# Mutating a minibinder against an HxlR-type helix-turn-helix protein

The target is an HTH hxlR-type domain-containing protein, and the sequence shown may be just one domain of it. Its binding site is a largely helical surface with a hydrophobic middle, bordered by loops, strands and charged side chains.

Target sequence: MRTVVDGDDRRWVLLKQSSESSRVRDPETGEETFRPNDDLEPAGGESPFEALARAVPGPARRILRACHEDWQVGLLVSLADDGPRPVRALLGESAACESDFLGAVTELRAAGLLAETTVAGERAYELTDAGRDGVDALRQTD

Starting binder, 93 residues: SKEEGKRLFKKIVKIFEKFVEQDLKELDEYAKEYADHPELKAKIKELKALYQALKKAKDNKERHKLMVEIDKLDNEVADLQFEIAKAKKAARQ

Folding the sequences together gives this model.
Amino acid sequence: MRTVVDGDDRRWVLLKQSSESSRVRDPETGEETFRPNDDLEPAGGESPFEALARAVPGPARRILRACHEDWQVGLLVSLADDGPRPVRALLGESAACESDFLGAVTELRAAGLLAETTVAGERAYELTDAGRDGVDALRQTD
Amino acid sequence: SKEEGKRLFKKIVKIFEKFVEQDLKELDEYAKEYADHPELKAKIKELKALYQALKKAKDNKERHKLMVEIDKLDNEVADLQFEIAKAKKAARQ
């Protein structure tokens, strides 16, 4: 998406530019209007990923960034529903091989979605508050 | 459950698909408007190709990589659009 900024530091999506004015869209409301070209400048600094993230509830953005496959989302869901679970149980239920499973867990921990804990003396994982908030938000997304 | 994970992941994929479809529509309009501008036409064509690759991406890691490339090229397109508009205004005066 091409983003421009006006003299009041408001951000717009640039739709069509003519010699004197441009048709722009409010990214929050979707409403279209015309703005003089002299009032607009290109807005640097917003990545396409950040623009995409506006369509995703804030708490769910970490999940969108960190999960590459459906089973990784399934892991987060199982921890949200069942609470902390031993690594051995999670691995035994996983279709992923051990190296892929541990690699995914490392990425999910780095994203702040999982934390290591102990259940009945065994190494276990649980959702962080961010992980729980993300799963809840994603469930509510249409 | 595994079924819920699949369902929620499909939501993530649909978000990427909507983003791609919206931007491809806008690029088609730009391609028509700037057909007479060789540099901008070439960049729009390259940007469309990146969006087509994003549509076909198999995982989010590939999607993230493509989105970085798209961002760089999208900024170049916007800069040229503003330069063209500024030049047209100066020529009228």
């Amino acid at each position: 998406m091409r983003t421009v900024v006006d003299g009041d530091d408001r951000r717009w999506v640039l739709l069509k530019q003519s010699s004197e004015s441009s048709r722009v869209r409010d990214p929050e409301t979707g409403e279209e209007t015309f703005r003089p070209n002299d009032d607009l400048e290109p807005a640097g600094g917003e990545s396409p990923f950040e623009a995409l993230a506006r369509a995703v509830p804030g708490p769910a953005r970490r999940i969108l960034r960190a999960c590459h496959e459906d089973w990784q989302v399934g892991l987060l869901v199982s921890l949200a529903d069942d609470g902390p679970r031993p690594v051995r149980a999670l691995l035994g239920e996983s279709a992923a091989c051990e190296s892929d499973f541990l690699g995914a867990v490392t990425e999910l921990r780095a994203a702040g979605l999982l934390a290591e804990t102990t259940v009945a003396g065994e190494r276990a994982y649980e959702l962080t508050d961010a992980g729980r908030d993300g799963v809840d938000a994603l469930r509510q997304t249409d | 459950s595994k079924e819920e994970g699949k369902r929620l992941f499909k939501k993530i994929v649909k978000i990427f698909e909507k983003f791609v479809e919206q931007d491809l529509k806008e690029l088609d309009e730009y391609a028509k408007e700037y057909a007479d501008h060789p540099e901008l036409k070439a960049k729009i064509k390259e940007l469309k190709a990146l969006y087509q690759a994003l549509k076909k991406a198999k995982d989010n890691k590939e999607r993230h990589k493509l989105m970085v490339e798209i961002d760089k090229l999208d900024n170049e397109v916007a800069d040229l659009q503003f330069e063209i508009a500024k030049a047209k205004k100066a020529a009228r005066q």

The binder meets the target with its first and third helices. All structures and outcomes here are computed, so each verdict reflects a modelled interface rather than an experiment. Every design mutates the binder and is compared with the working design, the best one up to that point.

## p.Gly5Asn/p.Arg7Lys/p.Glu26Asp/p.Ala85Glu

What happens when three mutations in helix 1 join one in helix 3?

Prediction: Predicted binding is weaker, and the starting binder remains the working design. Binder Gly5 lies near target Asp70, Val73 and Gly74, where a side chain might be crowded. Binder Arg7 and Glu26 only graze the target, while Ala85 rests on target Asn37. The mutant cannot be placed reliably, so the cause is uncertain.

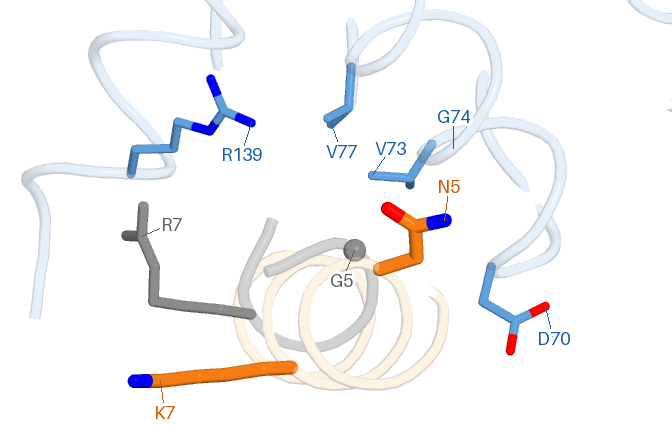
The p.Gly5Asn and p.Arg7Lys sites, with old side chains in gray, new ones in orange, and target residues including Asp70, Val73 and Arg139 in blue. These views use one predicted model apiece and draw its polar contacts as dashes; the text counts only contacts that most of the models share.

## p.Lys6Arg/p.Glu26Asp/p.Asn60Gln/p.Arg92Gly

Do three conservative swaps and a glycine near the C-terminus matter?

Prediction: Expected affinity is about the same, and the set is not kept. Binder Arg6 and Asp26 form salt bridges with target Asp70 and Arg25, respectively, and binder Gln60 hydrogen-bonds to target His68 instead of the Cys67 backbone. Removing binder Arg92 costs a salt bridge to target Glu20, so gains and losses may cancel.

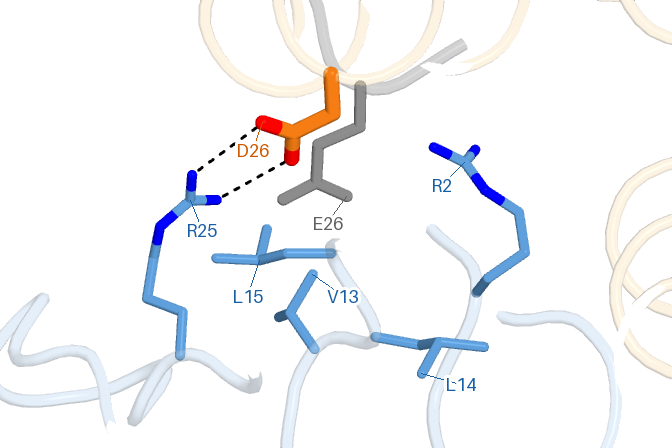
The p.Glu26Asp site with target Arg2, Leu15 and Arg25.

## p.Leu8Phe

How does an aromatic ring fare at position 8 of helix 1?

Prediction: It is expected to reduce affinity, so leucine stays. Binder Leu8 nestles among target Val73, Leu138 and Arg139. Phenylalanine may be too bulky for that space, although there is no dependable model of the mutant complex to confirm it.

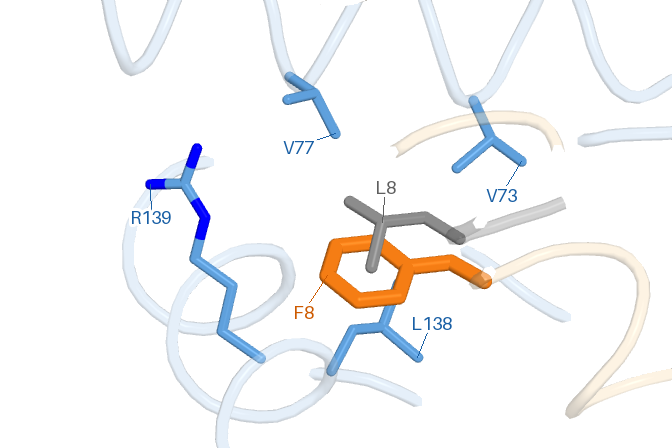
The p.Leu8Phe site with target Val73, Val77, Leu138 and Arg139.

## p.Lys2Gln

What if the lysine at the start of helix 1 becomes a neutral amide?

Prediction: Predicted binding is essentially unchanged, and the working design stands. Binder Lys2 has no consistent partner, whereas Gln2 touches target Gly74. Elsewhere, binder His64 and Arg92 lose their contacts with target Phe49 and Glu20.

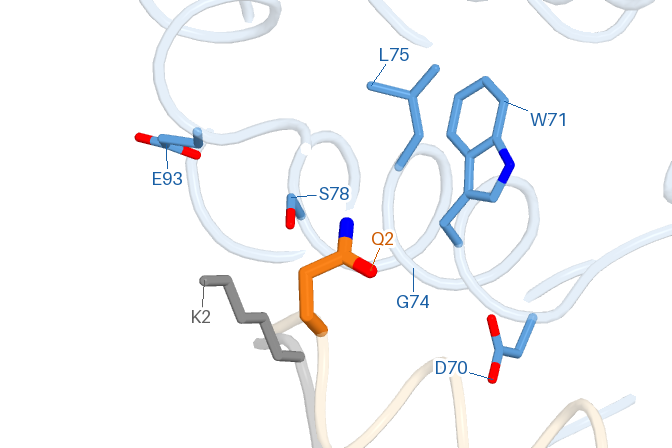
The p.Lys2Gln site with target Trp71, Gly74 and Glu93.

## p.Phe9Trp/p.Ile44Val/p.Phe82Tyr/p.Arg92Lys

What comes of enlarging two aromatic residues alongside two conservative swaps?

Prediction: This design is a poorer predicted binder and is dropped. Binder Phe9 lies against target His68, Glu69, Asp70 and Val73, and binder Phe82 against a patch including target Val4, Leu40 and Pro42. Binder Arg92 pairs with target Glu20, while Ile44 in helix 2 has no regular target partner. With the mutant's placement uncertain, no single mutation can be blamed.

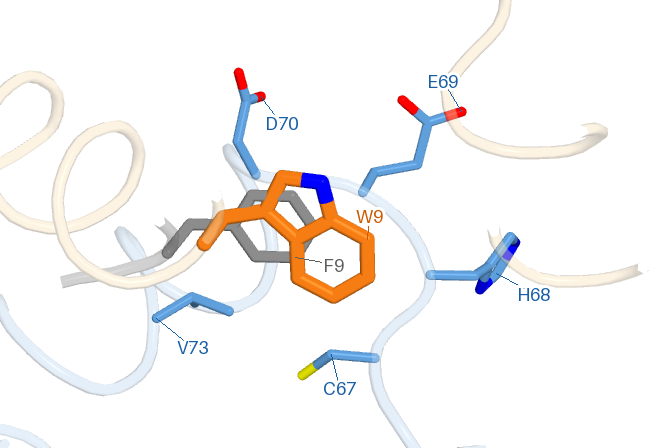
The p.Phe9Trp site with target His68, Glu69, Asp70 and Val73.

## p.Phe9Val/p.Ile12Leu/p.Glu29Leu/p.Phe82Leu

How does the binder respond to a valine and three leucines?

Prediction: The combination is predicted to impair binding and is set aside. It removes the binder's rings at positions 9 and 82 and reshapes Ile12, which contacts target Leu64 and Leu138. Binder Glu29 has no steady contact to lose. Poorer hydrophobic fit is plausible, but the new complex is too uncertain to inspect.

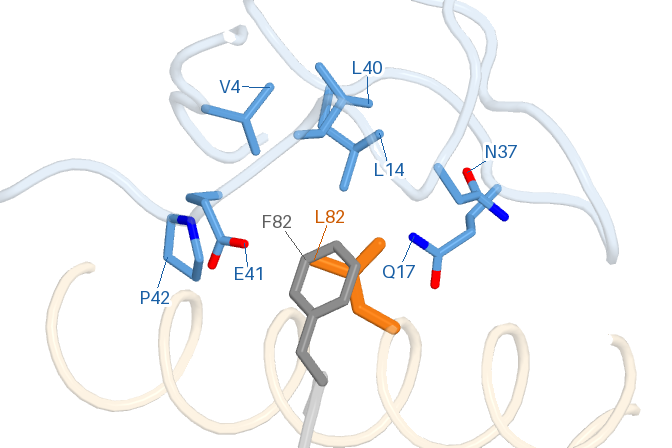
The p.Phe82Leu site with target Val4, Gln17, Leu40 and Pro42.

## p.Phe9Val/p.Ile15Val/p.Phe16Tyr/p.Val77Ser

What if three hydrophobic residues of helix 1 change along with one in helix 3?

Prediction: Modelled binding is weaker, and none of the four is retained. Binder Ile15 and Phe16 cover a nonpolar patch around target Leu52, while binder Val77 only brushes target Arg2. Trimming positions 9 and 15 and adding a hydroxyl at 16 could disturb the packing, though no reliable arrangement emerges for this mutant.

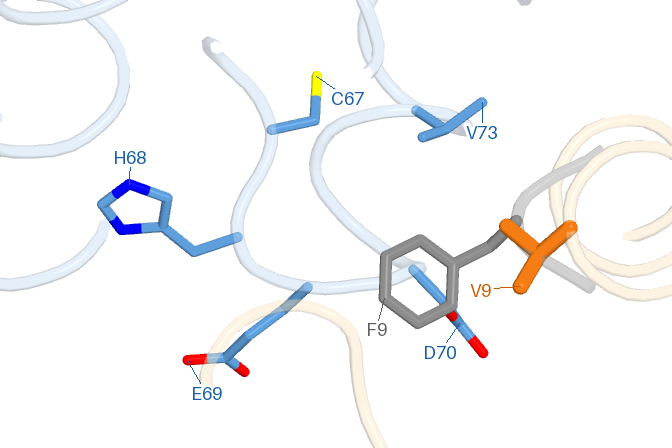
The p.Phe9Val site with target His68, Glu69, Asp70 and Val73.

## p.Glu33Asp

Does shortening an acidic side chain late in helix 1 make a difference?

Prediction: Expected affinity hardly moves, so glutamate remains. Binder Glu33 only skims target Gln17 and Ser18, and Asp33 makes no lasting contact. There seems to be little to lose here.

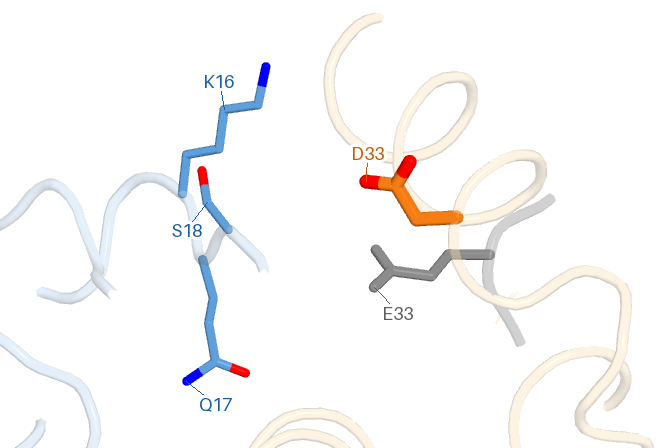
The p.Glu33Asp site with target Lys16, Gln17 and Ser18.

## p.Asp23Gln

What follows when an aspartate in helix 1 becomes a longer, uncharged glutamine?

Prediction: The mutation is predicted to boost binding greatly, and it enters the working design. Binder Asp23 hydrogen-bonds to the backbone of target Met1, whereas Gln23 only lightly touches target Met1 and Ala51. Elsewhere, binder Phe19 gains packing against target Ala51, and binder His64 trades contact with target Phe49 for a hydrogen bond to the target Leu64 backbone. Binder Asp74 loses its packing against target Arg2.

The glutamine's own contacts do not explain so large a gain. Removing a charge beside a hydrophobic patch may let its neighbours settle more favorably.

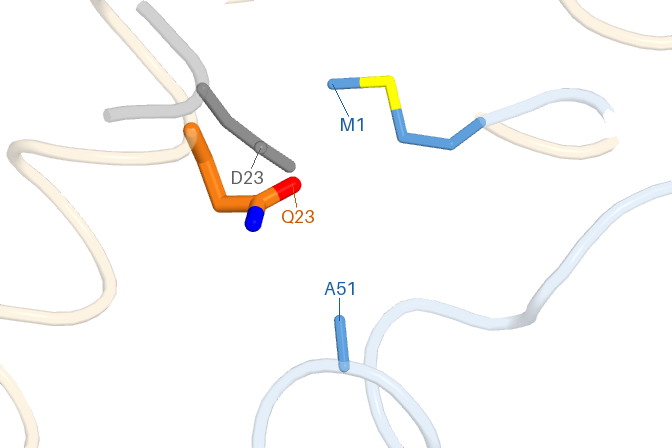
The p.Asp23Gln site with target Met1 and Ala51.

## p.Phe16Leu

How does leucine compare with phenylalanine in the middle of helix 1?

Prediction: Predicted binding is far weaker, so phenylalanine is kept. In the working design, binder Phe16 spans target Leu52 and Leu64, but Leu16 reaches only Leu52. Binder His64 also loses its hydrogen bond to the target backbone. Hydrophobicity alone appears insufficient, and the ring's size and shape probably matter.

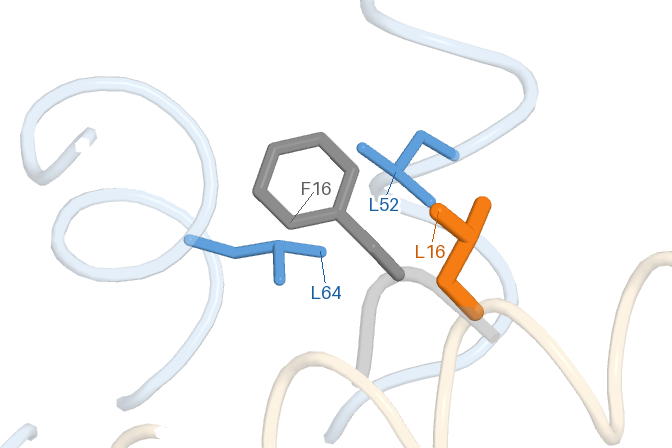
The p.Phe16Leu site with target Leu52 and Leu64.

## p.Ala78Ile

What does a larger hydrophobic side chain do at this spot on helix 3?

Prediction: It leaves predicted affinity about level and is not adopted. Binder Ala78 scarcely reaches target Arg2, while Ile78 lies against it, and binder His64 picks up target Arg65. Added contacts do not necessarily improve an interface.

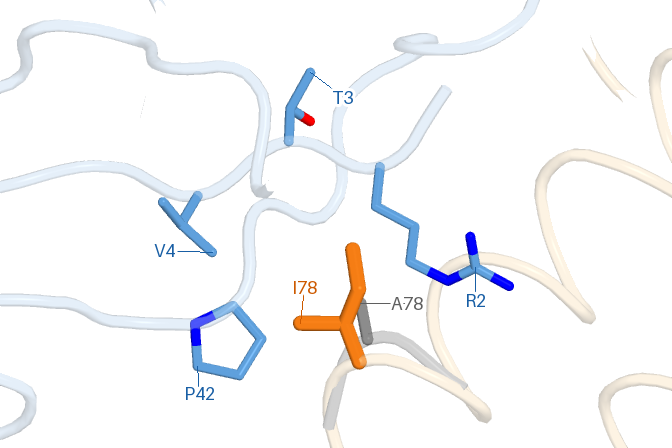
The p.Ala78Ile site with target Arg2, Val4 and Pro42, the old binder laid onto the new pose.

## p.Lys2Gln/p.Glu26Asn/p.Ala35Pro/p.Phe82Glu

What is the effect of two amides, a loop proline and an acid in place of a ring?

Prediction: Together they are expected to enhance affinity, and all four join the working design. Binder Lys2 only grazes target Glu93, but Gln2 sits against target Trp71 and Gly74 and hydrogen-bonds to the Trp71 backbone. Binder Asn26 gives up glutamate's salt bridge to target Arg25, and binder Glu82 loses the ring's contact with target Pro42. Position 35 stays off the interface.

The binder also shifts, bringing its Ile12 and Ile15 onto target Leu52 and moving its Phe16 from target Leu64 to Pro48. No one mutation can take the credit, and p.Lys2Gln alone is neutral in the starting binder.

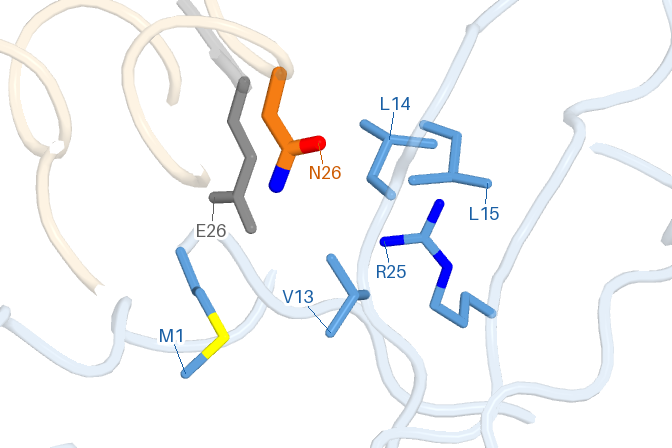
The p.Glu26Asn site with target Met1, Leu14, Leu15 and Arg25.

## p.Phe9Ile

What happens when position 9 alone becomes branched and aliphatic?

Prediction: The result is a much poorer predicted binder, and it is discarded. Binder Phe9 lies along target His68, Glu69 and Asp70, whereas Ile9 contacts target Leu64 and Val73. Binder Leu8 loses target Val73, and binder Asn60 moves from target Asp70 to Cys67 and His68. The flat ring may help seat the binder against this target loop.

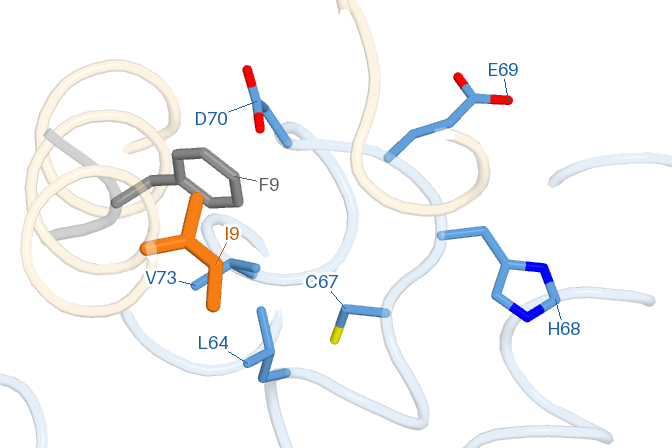
The p.Phe9Ile site with target Leu64, His68, Asp70 and Val73.

## p.Ser1Tyr

How does a tyrosine at the binder's N-terminus affect the complex?

Prediction: It is predicted to diminish binding sharply, so serine stays. Binder Ser1 makes only glancing contacts, while Tyr1 presses against target Val77, Ser78 and Asp81 and hydrogen-bonds to target Asp82. However, the binder shifts and its Gln2 loses hold of target Trp71 and Gly74, which may outweigh those gains.

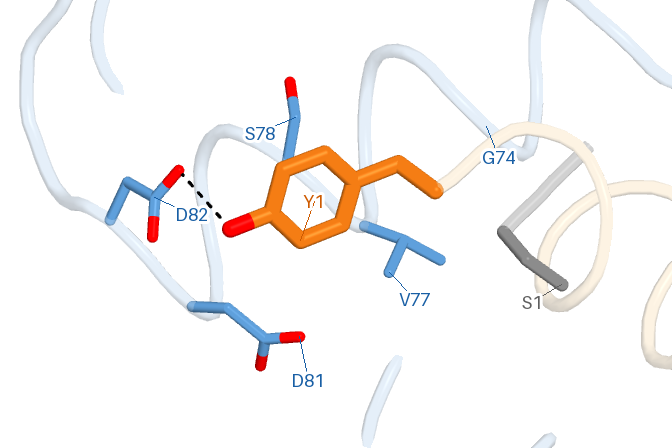
The p.Ser1Tyr site with target Val77, Ser78, Asp81 and Asp82.

## p.Asp71Leu

What if an interface aspartate in helix 3 turns hydrophobic?

Prediction: Expected affinity falls steeply, and the mutation is rejected. Binder Asp71 hydrogen-bonds to target Ser47 and the backbone of target Phe49. Leucine's side chain can make neither bond and leans on target Pro48 instead. The binder moves, and its Phe16, Phe19 and Val20 each lose a hydrophobic contact, suggesting that the aspartate aligns the wider interface.

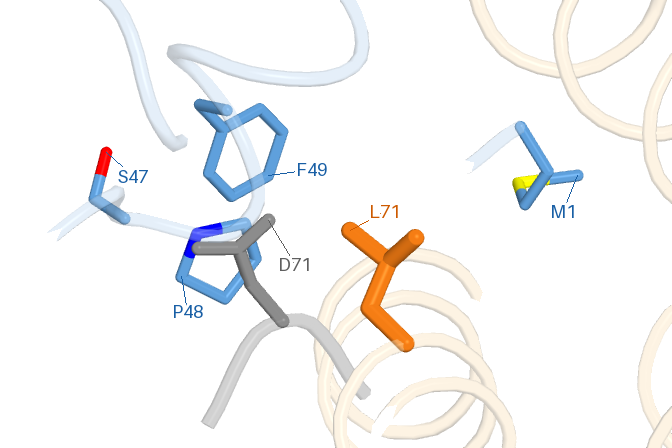
The p.Asp71Leu site with target Ser47, Pro48 and Phe49.

## p.Glu4Val/p.Gly5Glu/p.Phe9Leu/p.Glu33Ala

What results from rearranging the charges of helix 1 and placing leucine at position 9?

Prediction: Predicted binding is much weaker, leaving the working design as it is. Binder Val4 loses glutamate's salt bridge to target Arg139 and its contact with target Val77. Binder Leu9 merely brushes target Asp70, and neither Glu5 nor Ala33 engages the target. Binder Gln2 loses its contacts too. Several of these losses could contribute.

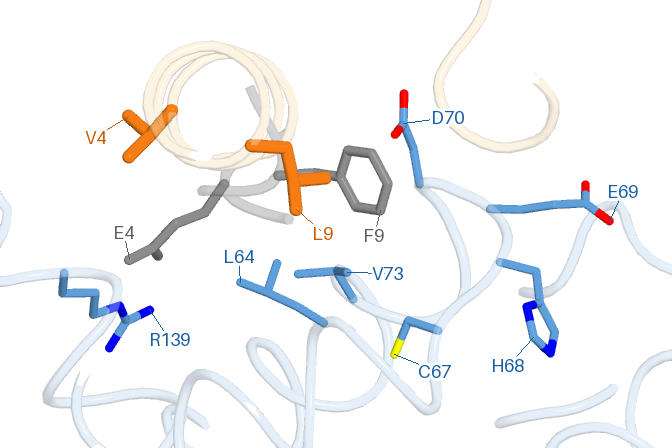
The p.Phe9Leu and p.Glu4Val sites with target His68, Asp70, Val73 and Arg139.

## p.Asn60Ser

How does a smaller polar residue fare early in helix 3?

Prediction: Serine is predicted to improve binding and is carried forward. Binder Asn60 already hydrogen-bonds to target Asp70. Ser60 keeps that interaction, adds a bond to the same residue's backbone and touches target Glu69, as binder Lys61 now does too. The shorter side chain may allow a closer approach to the loop.

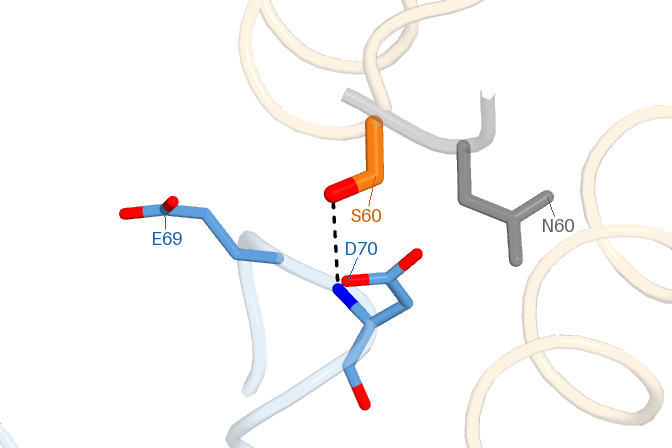
The p.Asn60Ser site with target Glu69 and Asp70.

## p.Lys2Gln/p.Asp23Gln/p.Glu26Asn/p.Ala35Pro/p.Asn60Ser/p.Phe82Glu

Which design is best overall?

Prediction: The one carrying these six mutations is a far better predicted binder than the start, and its interface is modelled with confidence.

Final sequence: SQEEGKRLFKKIVKIFEKFVEQQLKNLDEYAKEYPDHPELKAKIKELKALYQALKKAKDSKERHKLMVEIDKLDNEVADLQEEIAKAKKAARQ

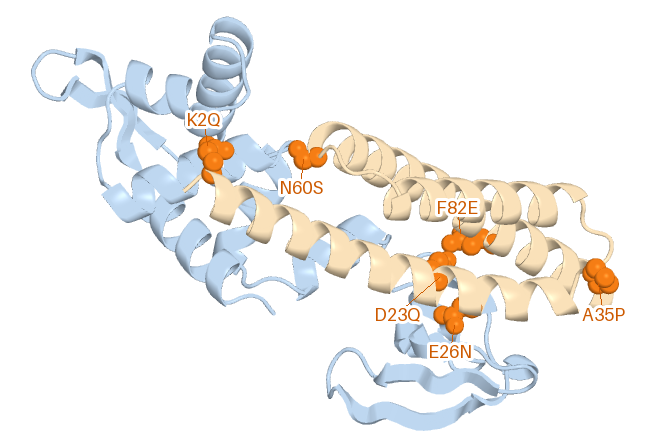
The whole final complex, with the target in pale blue, the binder in pale orange and the side chains that differ from the start as orange spheres.

What does this target want from a binder?

The predictions favor a hydrophobic face on helix 1, with binder Leu8, Ile12, Ile15, Phe16 and Phe19 covering the surface around target Phe49, Leu52, Leu64 and Leu138, and binder Phe9 against target His68 to Asp70. Single mutations support phenylalanine at binder positions 9 and 16, leucine at 8, and glutamine over aspartate at 23.

Around that face, they favor well-placed polar groups: binder Asp71 bonding to target Ser47 and the Phe49 backbone, and a small Ser60 bonding to target Asp70. Binder Gln2 at target Trp71 and the salt bridges from binder Glu4 and Asp74 to target Arg139 and Arg2 also feature, though their separate value is not established.

They disfavor aliphatic replacements for the rings at 9 and 16, aromatic bulk at 1 or 8, and a hydrophobic residue at 71. In these models, a new contact is a poor trade when it dislodges the ones holding the binder in place.